# Substitutions in a minibinder against Irp2

The target was Irp2 from Enterobacterales.

Target sequence: MISGAPSQDSLLPDNRHAADYQQLRERLIQELNLTPQQLHEESNLIQAGLDSIRLMRWLHWFRKNGYRLTLRELYAAPTLAAWNQLMLSRSPENAEKKRRPTNHPGRT

Starting binder sequence: SEDDDELYDRKFEELYRKMLAKKRELEEEAAKRGSKEAREAYFKELRELMIKMYEEFDKYIERLRSSQ

Computed backbone of the complex, before any changes:
Amino acid sequence: MISGAPSQDSLLPDNRHAADYQQLRERLIQELNLTPQQLHEESNLIQAGLDSIRLMRWLHWFRKNGYRLTLRELYAAPTLAAWNQLMLSRSPENAEKKRRPTNHPGRT
Amino acid sequence: SEDDDELYDRKFEELYRKMLAKKRELEEEAAKRGSKEAREAYFKELRELMIKMYEEFDKYIERLRSSQ
């Protein structure tokens, strides 16, 4: 196991995006009263019962997790597959603003 | 900054409450008319209103972060 595998860290056990996507998926299943097998990545979430006001709550949740999505984008393709792609393209790398230094000058 | 995040959250909650109030108003207007056309217009109007309100909110937040 010590052979030069280039990326044991890229085996994704600590992927923040994967955890966020799983939470999104699980909460949508509950909100829409579905089973996991009934919610396909390409299912239209609005046709499945996700209303416009609920989209605002999801937009807020995306923004809180560092994904800079817009309401227009969520409406344009309301599917898990499309939202997942938006999450990847708006990844936490763009949200690295939370890198506040531990050597904060607040000691004085 | 963390203070900016908390400000964003408060302002977003205010936006959310305003949208809920508008939704209620539009529902009442559609219910008074009672027609299928009024119901269909309600869904379209709410979507358009929400997108507009969010775009204005986003611009407002950007101005606050610019300290102007």

All structures and binding outcomes described here were computed by prediction rather than measured.

## 1. Met50→Gln + Glu55→Val

On the binder's second helix, Met50 lay against target Ser52, Met56 and Leu71, while Glu55 formed a salt bridge with target Arg72. This variant was predicted to bind far worse than the starting design, which remained the incumbent.

No reliable pose emerged. A polar amide among hydrophobic neighbors and the loss of a charge pair were both plausible causes.

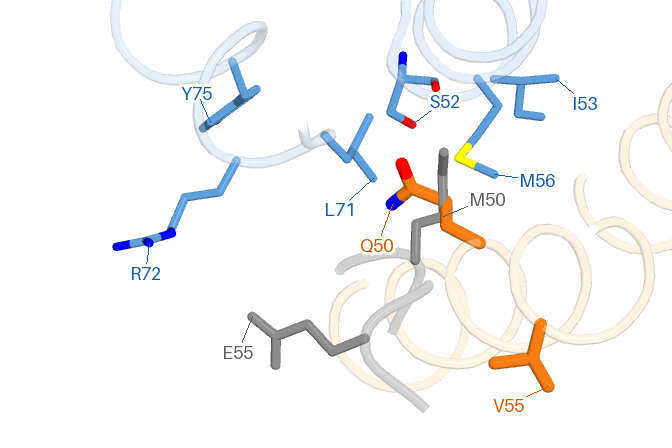
Met50→Gln + Glu55→Val near target Ser52, Met56, Leu71 and Arg72, with old side chains gray, new ones orange and target residues blue. Only one of the repeated predictions is pictured each time, with dashes for its possible hydrogen bonds; a bond that most other predictions lack is treated as absent in the text.

## 2. Phe12→His + Arg47→Ser + Tyr54→Glu

Phe12, on the first helix, rested on target Met56 and His60. On the second, Arg47 leaned on target Tyr75, and Tyr54 touched target Leu59 and Leu71 while hydrogen-bonding to Arg63. Predicted engagement of the target waned sharply.

The binder could not be placed with confidence. Each substitution removed nonpolar surface from the interface, so the blame may have been shared.

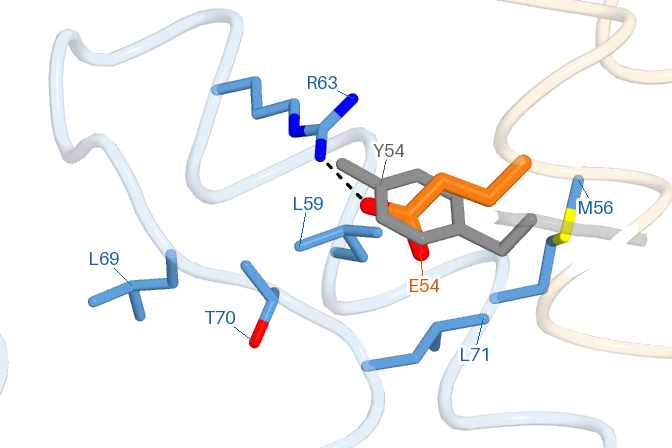
Tyr54→Glu beside target Leu59, Arg63 and Leu71.

## 3. Tyr8→Trp + Met19→Gln

In the first helix, Tyr8 contacted target His60 and Arg63, and Met19 met target Met56. The pair greatly weakened predicted binding.

Without a dependable pose, the cause was uncertain. The larger indole may have fitted poorly, or glutamine may have been too polar a partner for the target's methionine.

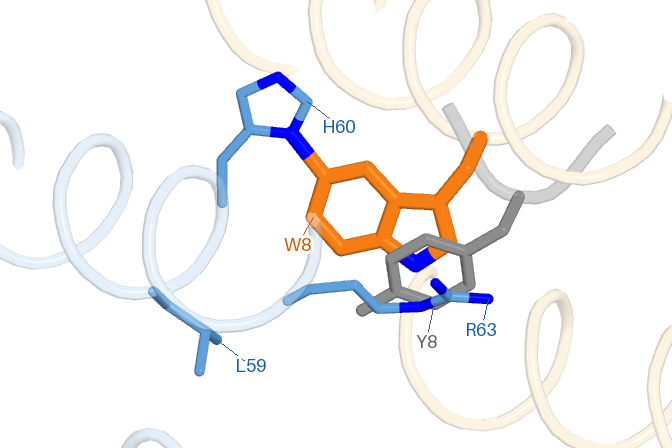
Tyr8→Trp beside target Leu59, His60 and Arg63.

## 4. Asp5→Asn + Lys23→Tyr + Tyr54→Arg

Asp5, near the binder's amino terminus, had no steady partner. Lys23 touched target Ile53, and Tyr54 sat against target Leu59, Arg63 and Leu71. By prediction, this variant may well bind less tightly than the incumbent, and it was set aside.

The binder adopted a different pose. Asn5 hydrogen-bonded to target Arg72, Tyr23 made no lasting contact, and Arg54 only grazed target Ser52 and Ile53. An arginine near target Arg63 could have disfavored the original arrangement, though it was not tested alone.

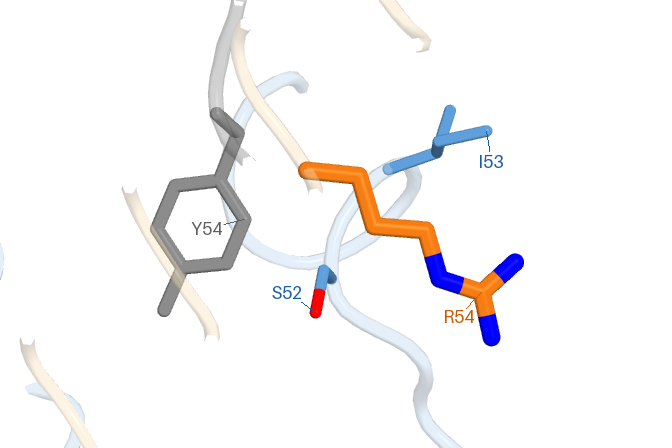
Tyr54→Arg near target Ser52 and Ile53, with the old binder superposed on the new pose.

## 5. Leu15→Phe + Glu55→Tyr

Leu15, in the first helix, contacted target Met56, and Glu55 paired with target Arg72. Relative to the incumbent, these substitutions made the predicted interaction much weaker.

No convincing complex formed. Phenylalanine may have crowded the binder side chains gathered around target Met56, and tyrosine could not replace the charge of Glu55.

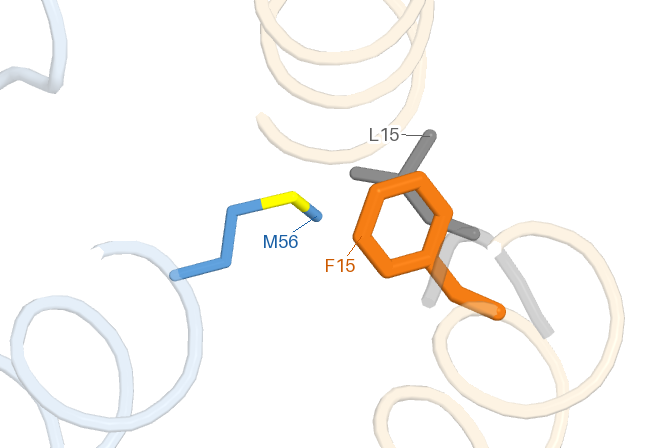
Leu15→Phe next to target Met56.

## 6. Tyr16→Phe + Lys23→Asn + Arg47→Tyr

Tyr16, midway along the first helix, covered target Ile53, Met56 and Arg57. Lys23 also reached target Ile53, and Arg47 lay on target Tyr75. The variant was expected to lose a great deal of affinity.

Its pose was unresolved. Asparagine has less reach than lysine, and a rigid ring at 47 might not settle where a flexible chain had, but the effects could not be separated.

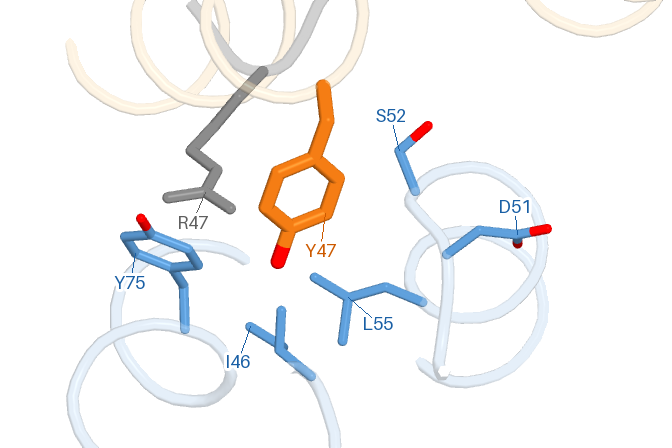
Arg47→Tyr among target Ile46, Ser52, Leu55 and Tyr75.

## 7. Glu62→Ala

Glu62, late in the second helix, made no steady contact with the target. With alanine there, the interface was predicted to bind far better, and this variant became the incumbent.

Ala62 made no steady contact either, although a salt bridge appeared elsewhere, between binder Glu13 and target Arg57. Alanine favors helices, and removing a charge from this acidic stretch may have steadied the binder. Local contacts did not explain so large a gain.

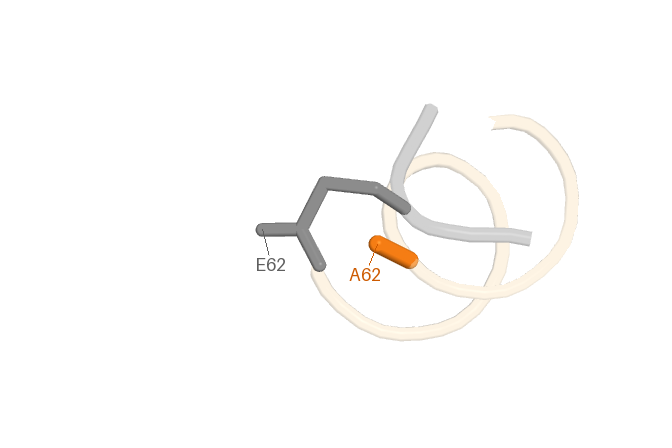
Glu62→Ala, with no target residue near enough to be drawn.

## 8. Asp9→Phe + Tyr16→Met

Asp9, early in the first helix, hydrogen-bonded to target His60 and formed a salt bridge with Lys64. Tyr16 spanned target Ile53, Met56 and Arg57. Computed engagement fell steeply from that of the incumbent.

No trustworthy pose was found. Phenylalanine could supply neither polar interaction of Asp9, but this pair alone could not show which substitution was responsible.

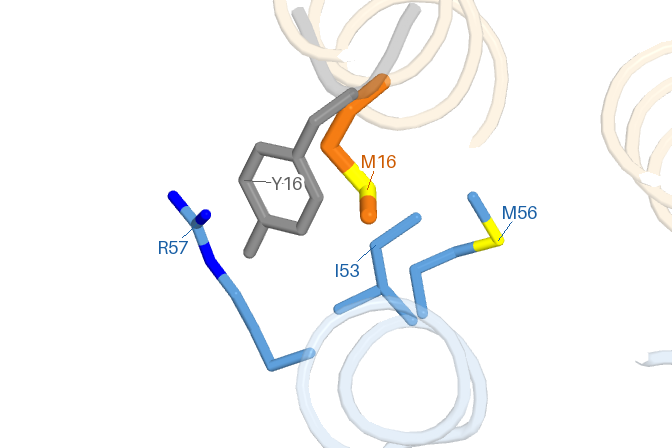
Tyr16→Met near target Ile53, Met56 and Arg57, with the variant superposed on the earlier design's pose.

## 9. Tyr16→Pro + Lys23→Arg + Glu55→Asp

In the incumbent, Tyr16 lay across target Ile53, Met56 and Arg57. Lys23 touched target Ile53 and now also paired with Asp51, while Glu55 paired with target Arg72. Together, the substitutions severely weakened predicted binding.

The binder found no well-defined position. Proline was the obvious suspect, since it breaks backbone hydrogen bonding within a helix. The other substitutions kept their charges but altered their reach.

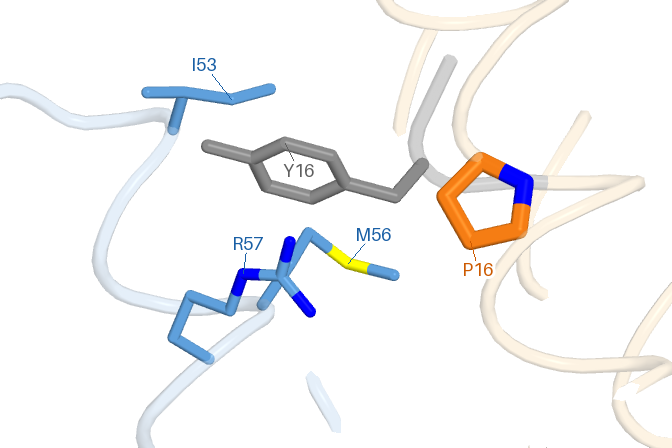
Tyr16→Pro near target Ile53, Met56 and Arg57, with the variant overlaid on the earlier design's pose.

## 10. Arg47→Asp

Arg47 rested against the ring of target Tyr75. Taken alone, this substitution was predicted to leave the binder holding far less tightly than the incumbent.

There was no credible pose, and this time one position was responsible. Aspartate lacks arginine's long aliphatic stem, and its carboxylate was probably a poor match for the largely nonpolar surface around target Tyr75.

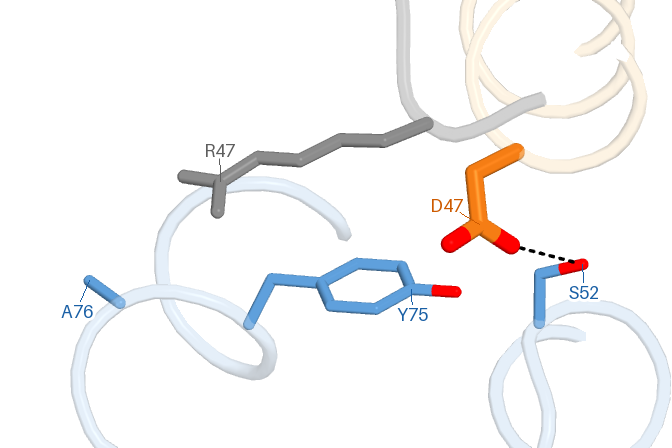
Arg47→Asp near target Ser52, Tyr75 and Ala76.

## 11. Arg17→Glu + Arg47→Met + Tyr54→Gln

Arg17, on the first helix, had no regular partner on the target. Arg47 touched target Tyr75, and Tyr54 now lay against target Leu59, Thr70 and Leu71. The substitutions made the predicted interaction stronger, and all were carried into the new incumbent.

Glu17 remained out of contact. Met47 nestled among target Ser52, Leu55, Leu71 and Tyr75, and nearby binder Phe43 gained contacts with target Ile46, Ser52 and Tyr75. Gln54 touched target Met56, Leu59 and Leu71 and hydrogen-bonded to the Leu71 backbone.

A flexible, uncharged chain at 47 probably suited this hydrophobic patch, while a neutral amide at 54 could both pack and bond. Neither was isolated, so the credit belonged to the set.

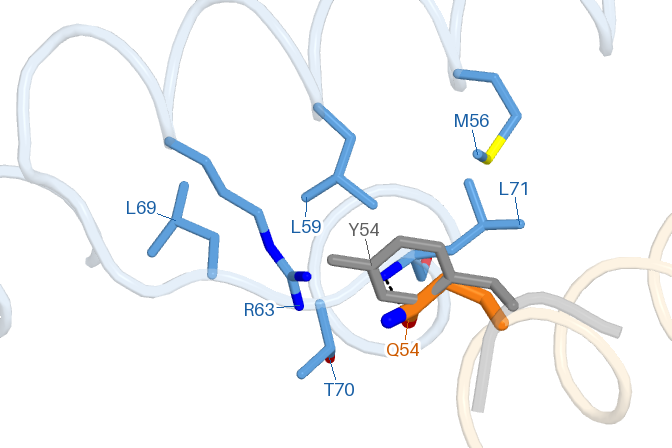
Tyr54→Gln among target Met56, Leu59, Thr70 and Leu71.

## 12. Phe12→Ile + Glu13→Gly

Phe12 sat on target Met56 and His60, whereas Glu13 had no steady contact in this incumbent. The variant was predicted to lose much of its affinity.

No pose could be assigned confidently. Branched isoleucine may have covered the site less well than a flat ring, and glycine may have loosened the first helix.

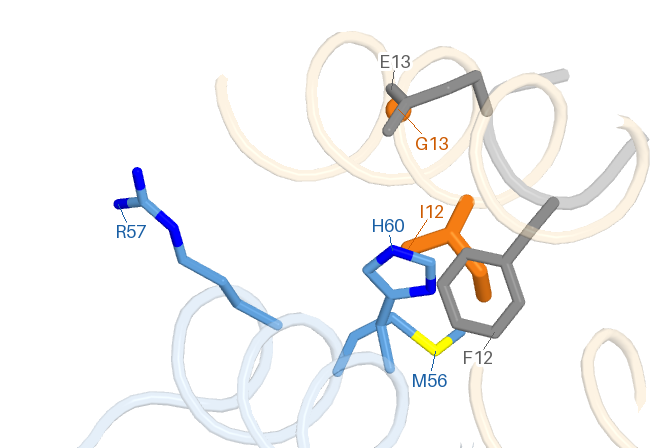
Phe12→Ile + Glu13→Gly near target Met56, Arg57 and His60.

## 13. Phe12→Glu

Here the ring lying on target Met56 and His60 was replaced on its own. The resulting interface was predicted to bind worse.

Glu12 touched and hydrogen-bonded to target His60 but gave up Met56. Hydrogen bonds also vanished elsewhere: from binder Tyr8 to target Arg63, Asp9 to target His60, and Gln54 to the target Leu71 backbone. The phenyl ring apparently helped seat the whole binder, consistent with the losses in the variants carrying histidine or isoleucine here.

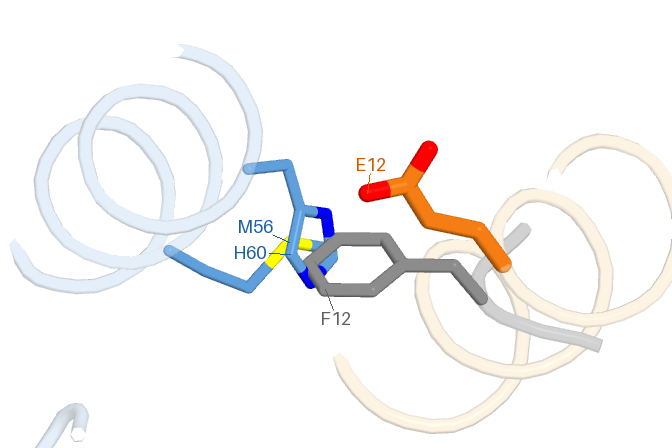
Phe12→Glu beside target Met56 and His60.

## 14. Asp9→Phe

Asp9 still hydrogen-bonded to target His60 and paired with Lys64. With phenylalanine in its place, predicted engagement waned.

Phe9 lay against target His60, Arg63 and Lys64, but those contacts apparently did not repay the lost polar interactions. This basic patch seemed to prefer a carboxylate, which may also account for part of the loss in variant 8.

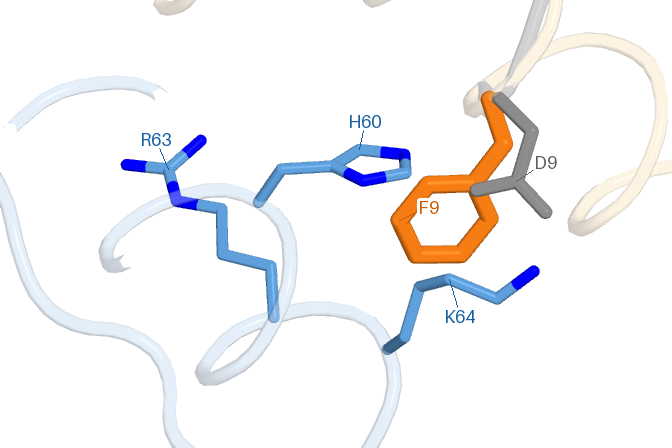
Asp9→Phe near target His60, Arg63 and Lys64, with the old binder superposed on the new pose.

## 15. Leu20→Glu + Met50→Leu + Arg65→Ile

Leu20, in the first helix, touched target Ile53, and Met50 contacted target Ser52, Met56 and Leu71. Arg65, near the binder's carboxyl terminus, had no steady partner. The substitutions had essentially no effect on predicted binding, and the incumbent stayed.

Glu20 still reached target Ile53, Leu50 retained only Ser52, and Ile65 brushed target Arg107. Binder Asp9 gained packing against target Lys64, while Phe43 lost target Ser52 and Ile51 lost target Tyr75. The thinner packing was either tolerated or offset, and the contacts did not reveal which.

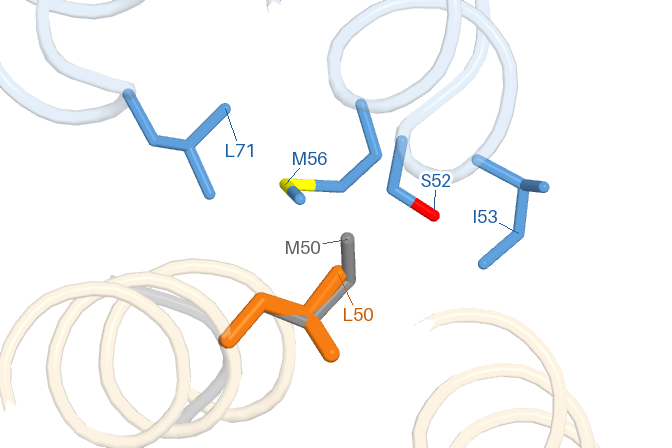
Met50→Leu among target Ser52, Ile53, Met56 and Leu71.

## 16. Asp9→Phe + Leu20→Glu + Met50→Leu

Asp9 held target His60 and Lys64, Leu20 met target Ile53, and Met50 lay on target Ser52, Met56 and Leu71. This variant was expected to bind far less tightly than the incumbent.

Phe9 contacted target Arg63 and Lys64, but Glu20 scarcely reached Ile53, and Leu50 only skimmed Ser52 and Leu71. The loss exceeded that from Asp9→Phe alone. The substitutions at 20 and 50 may have been tolerable only while Asp9 anchored the first helix, although Arg65→Ile was also absent this time.

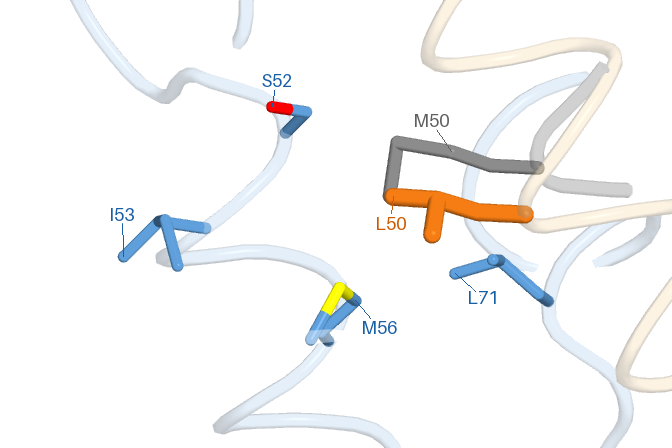
Met50→Leu, in this combination, near target Ser52, Met56 and Leu71.

## 17. Tyr16→Met + Ser66→Ala

Tyr16 covered target Ile53, Met56 and Arg57, and in this incumbent it also hydrogen-bonded to Arg57. Ser66, at the end of the second helix, had no steady contact. Relative to the incumbent, the pair strengthened the predicted interaction, and both substitutions were kept.

Met16 retained the same neighbors without the hydrogen bond, and Ala66 stayed clear of the target. Methionine may have molded better to this surface, or alanine may have stabilized the helix. Tyr16→Met had also appeared in variant 8, so that loss more likely reflected Asp9→Phe or the earlier background.

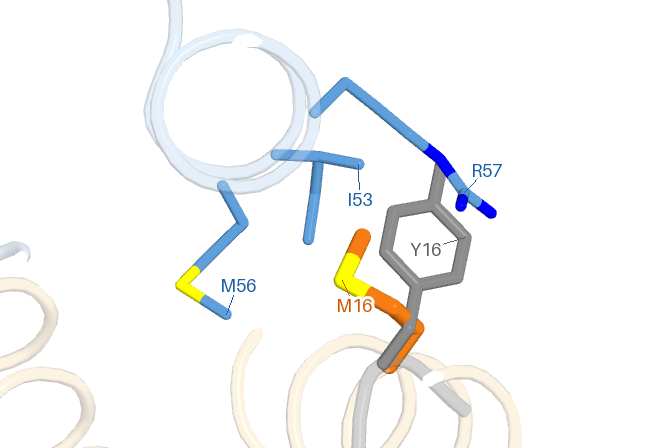
Tyr16→Met against target Ile53, Met56 and Arg57.

## The resulting design

Variant 17 was the best overall, with a confidently modelled interface and far better predicted binding than the starting design. It carried Tyr16→Met, Arg17→Glu, Arg47→Met, Tyr54→Gln, Glu62→Ala and Ser66→Ala.

Final binder sequence: SEDDDELYDRKFEELMEKMLAKKRELEEEAAKRGSKEAREAYFKELMELMIKMQEEFDKYIARLRASQ

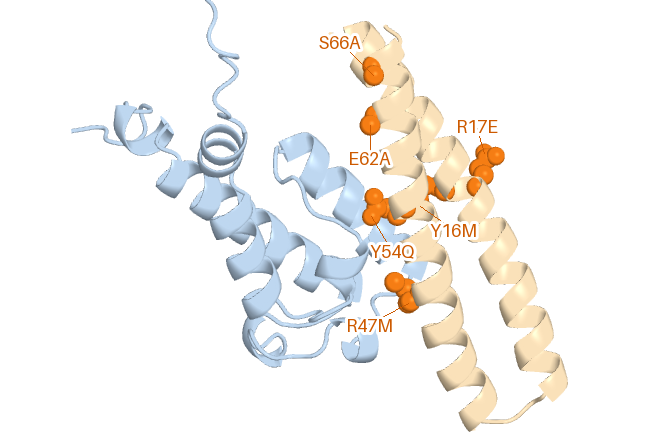
The final complex, with the target pale blue, the binder pale orange and side chains that differ from the start as orange spheres.

## What this target wants from a binder

The predictions favored a hydrophobic center supplied by both binder helices. On the first, an aromatic Phe12 and flexible Met16 and Met19 covered target Met56, while Met16, Leu20 and Lys23 met target Ile53. On the second, Phe43, Met47, Met50 and Ile51 covered the patch formed by target Ile46, Leu55, Leu71 and Tyr75. Beside them, a neutral Gln54 bonded to the target Leu71 backbone.

Around that center, the models favored acidic side chains facing the target's basic rim: Asp9 with Lys64 and His60, Glu13 with Arg57, Glu55 with Arg72, and Asp58 with Arg63. Binder Tyr8 added a hydrogen bond to target Arg63, while binder Arg65 remained near the like charge of target Arg68. Away from the contacts, alanine at 62 brought a large predicted gain.

The clearest things to avoid were a carboxylate at binder position 12 or 47 and a phenylalanine in place of Asp9. The predictions also disfavored charged residues at 54, replacements for Glu55, glutamine at 19 or 50, and proline or glycine within the first helix, though these were seen only alongside other substitutions.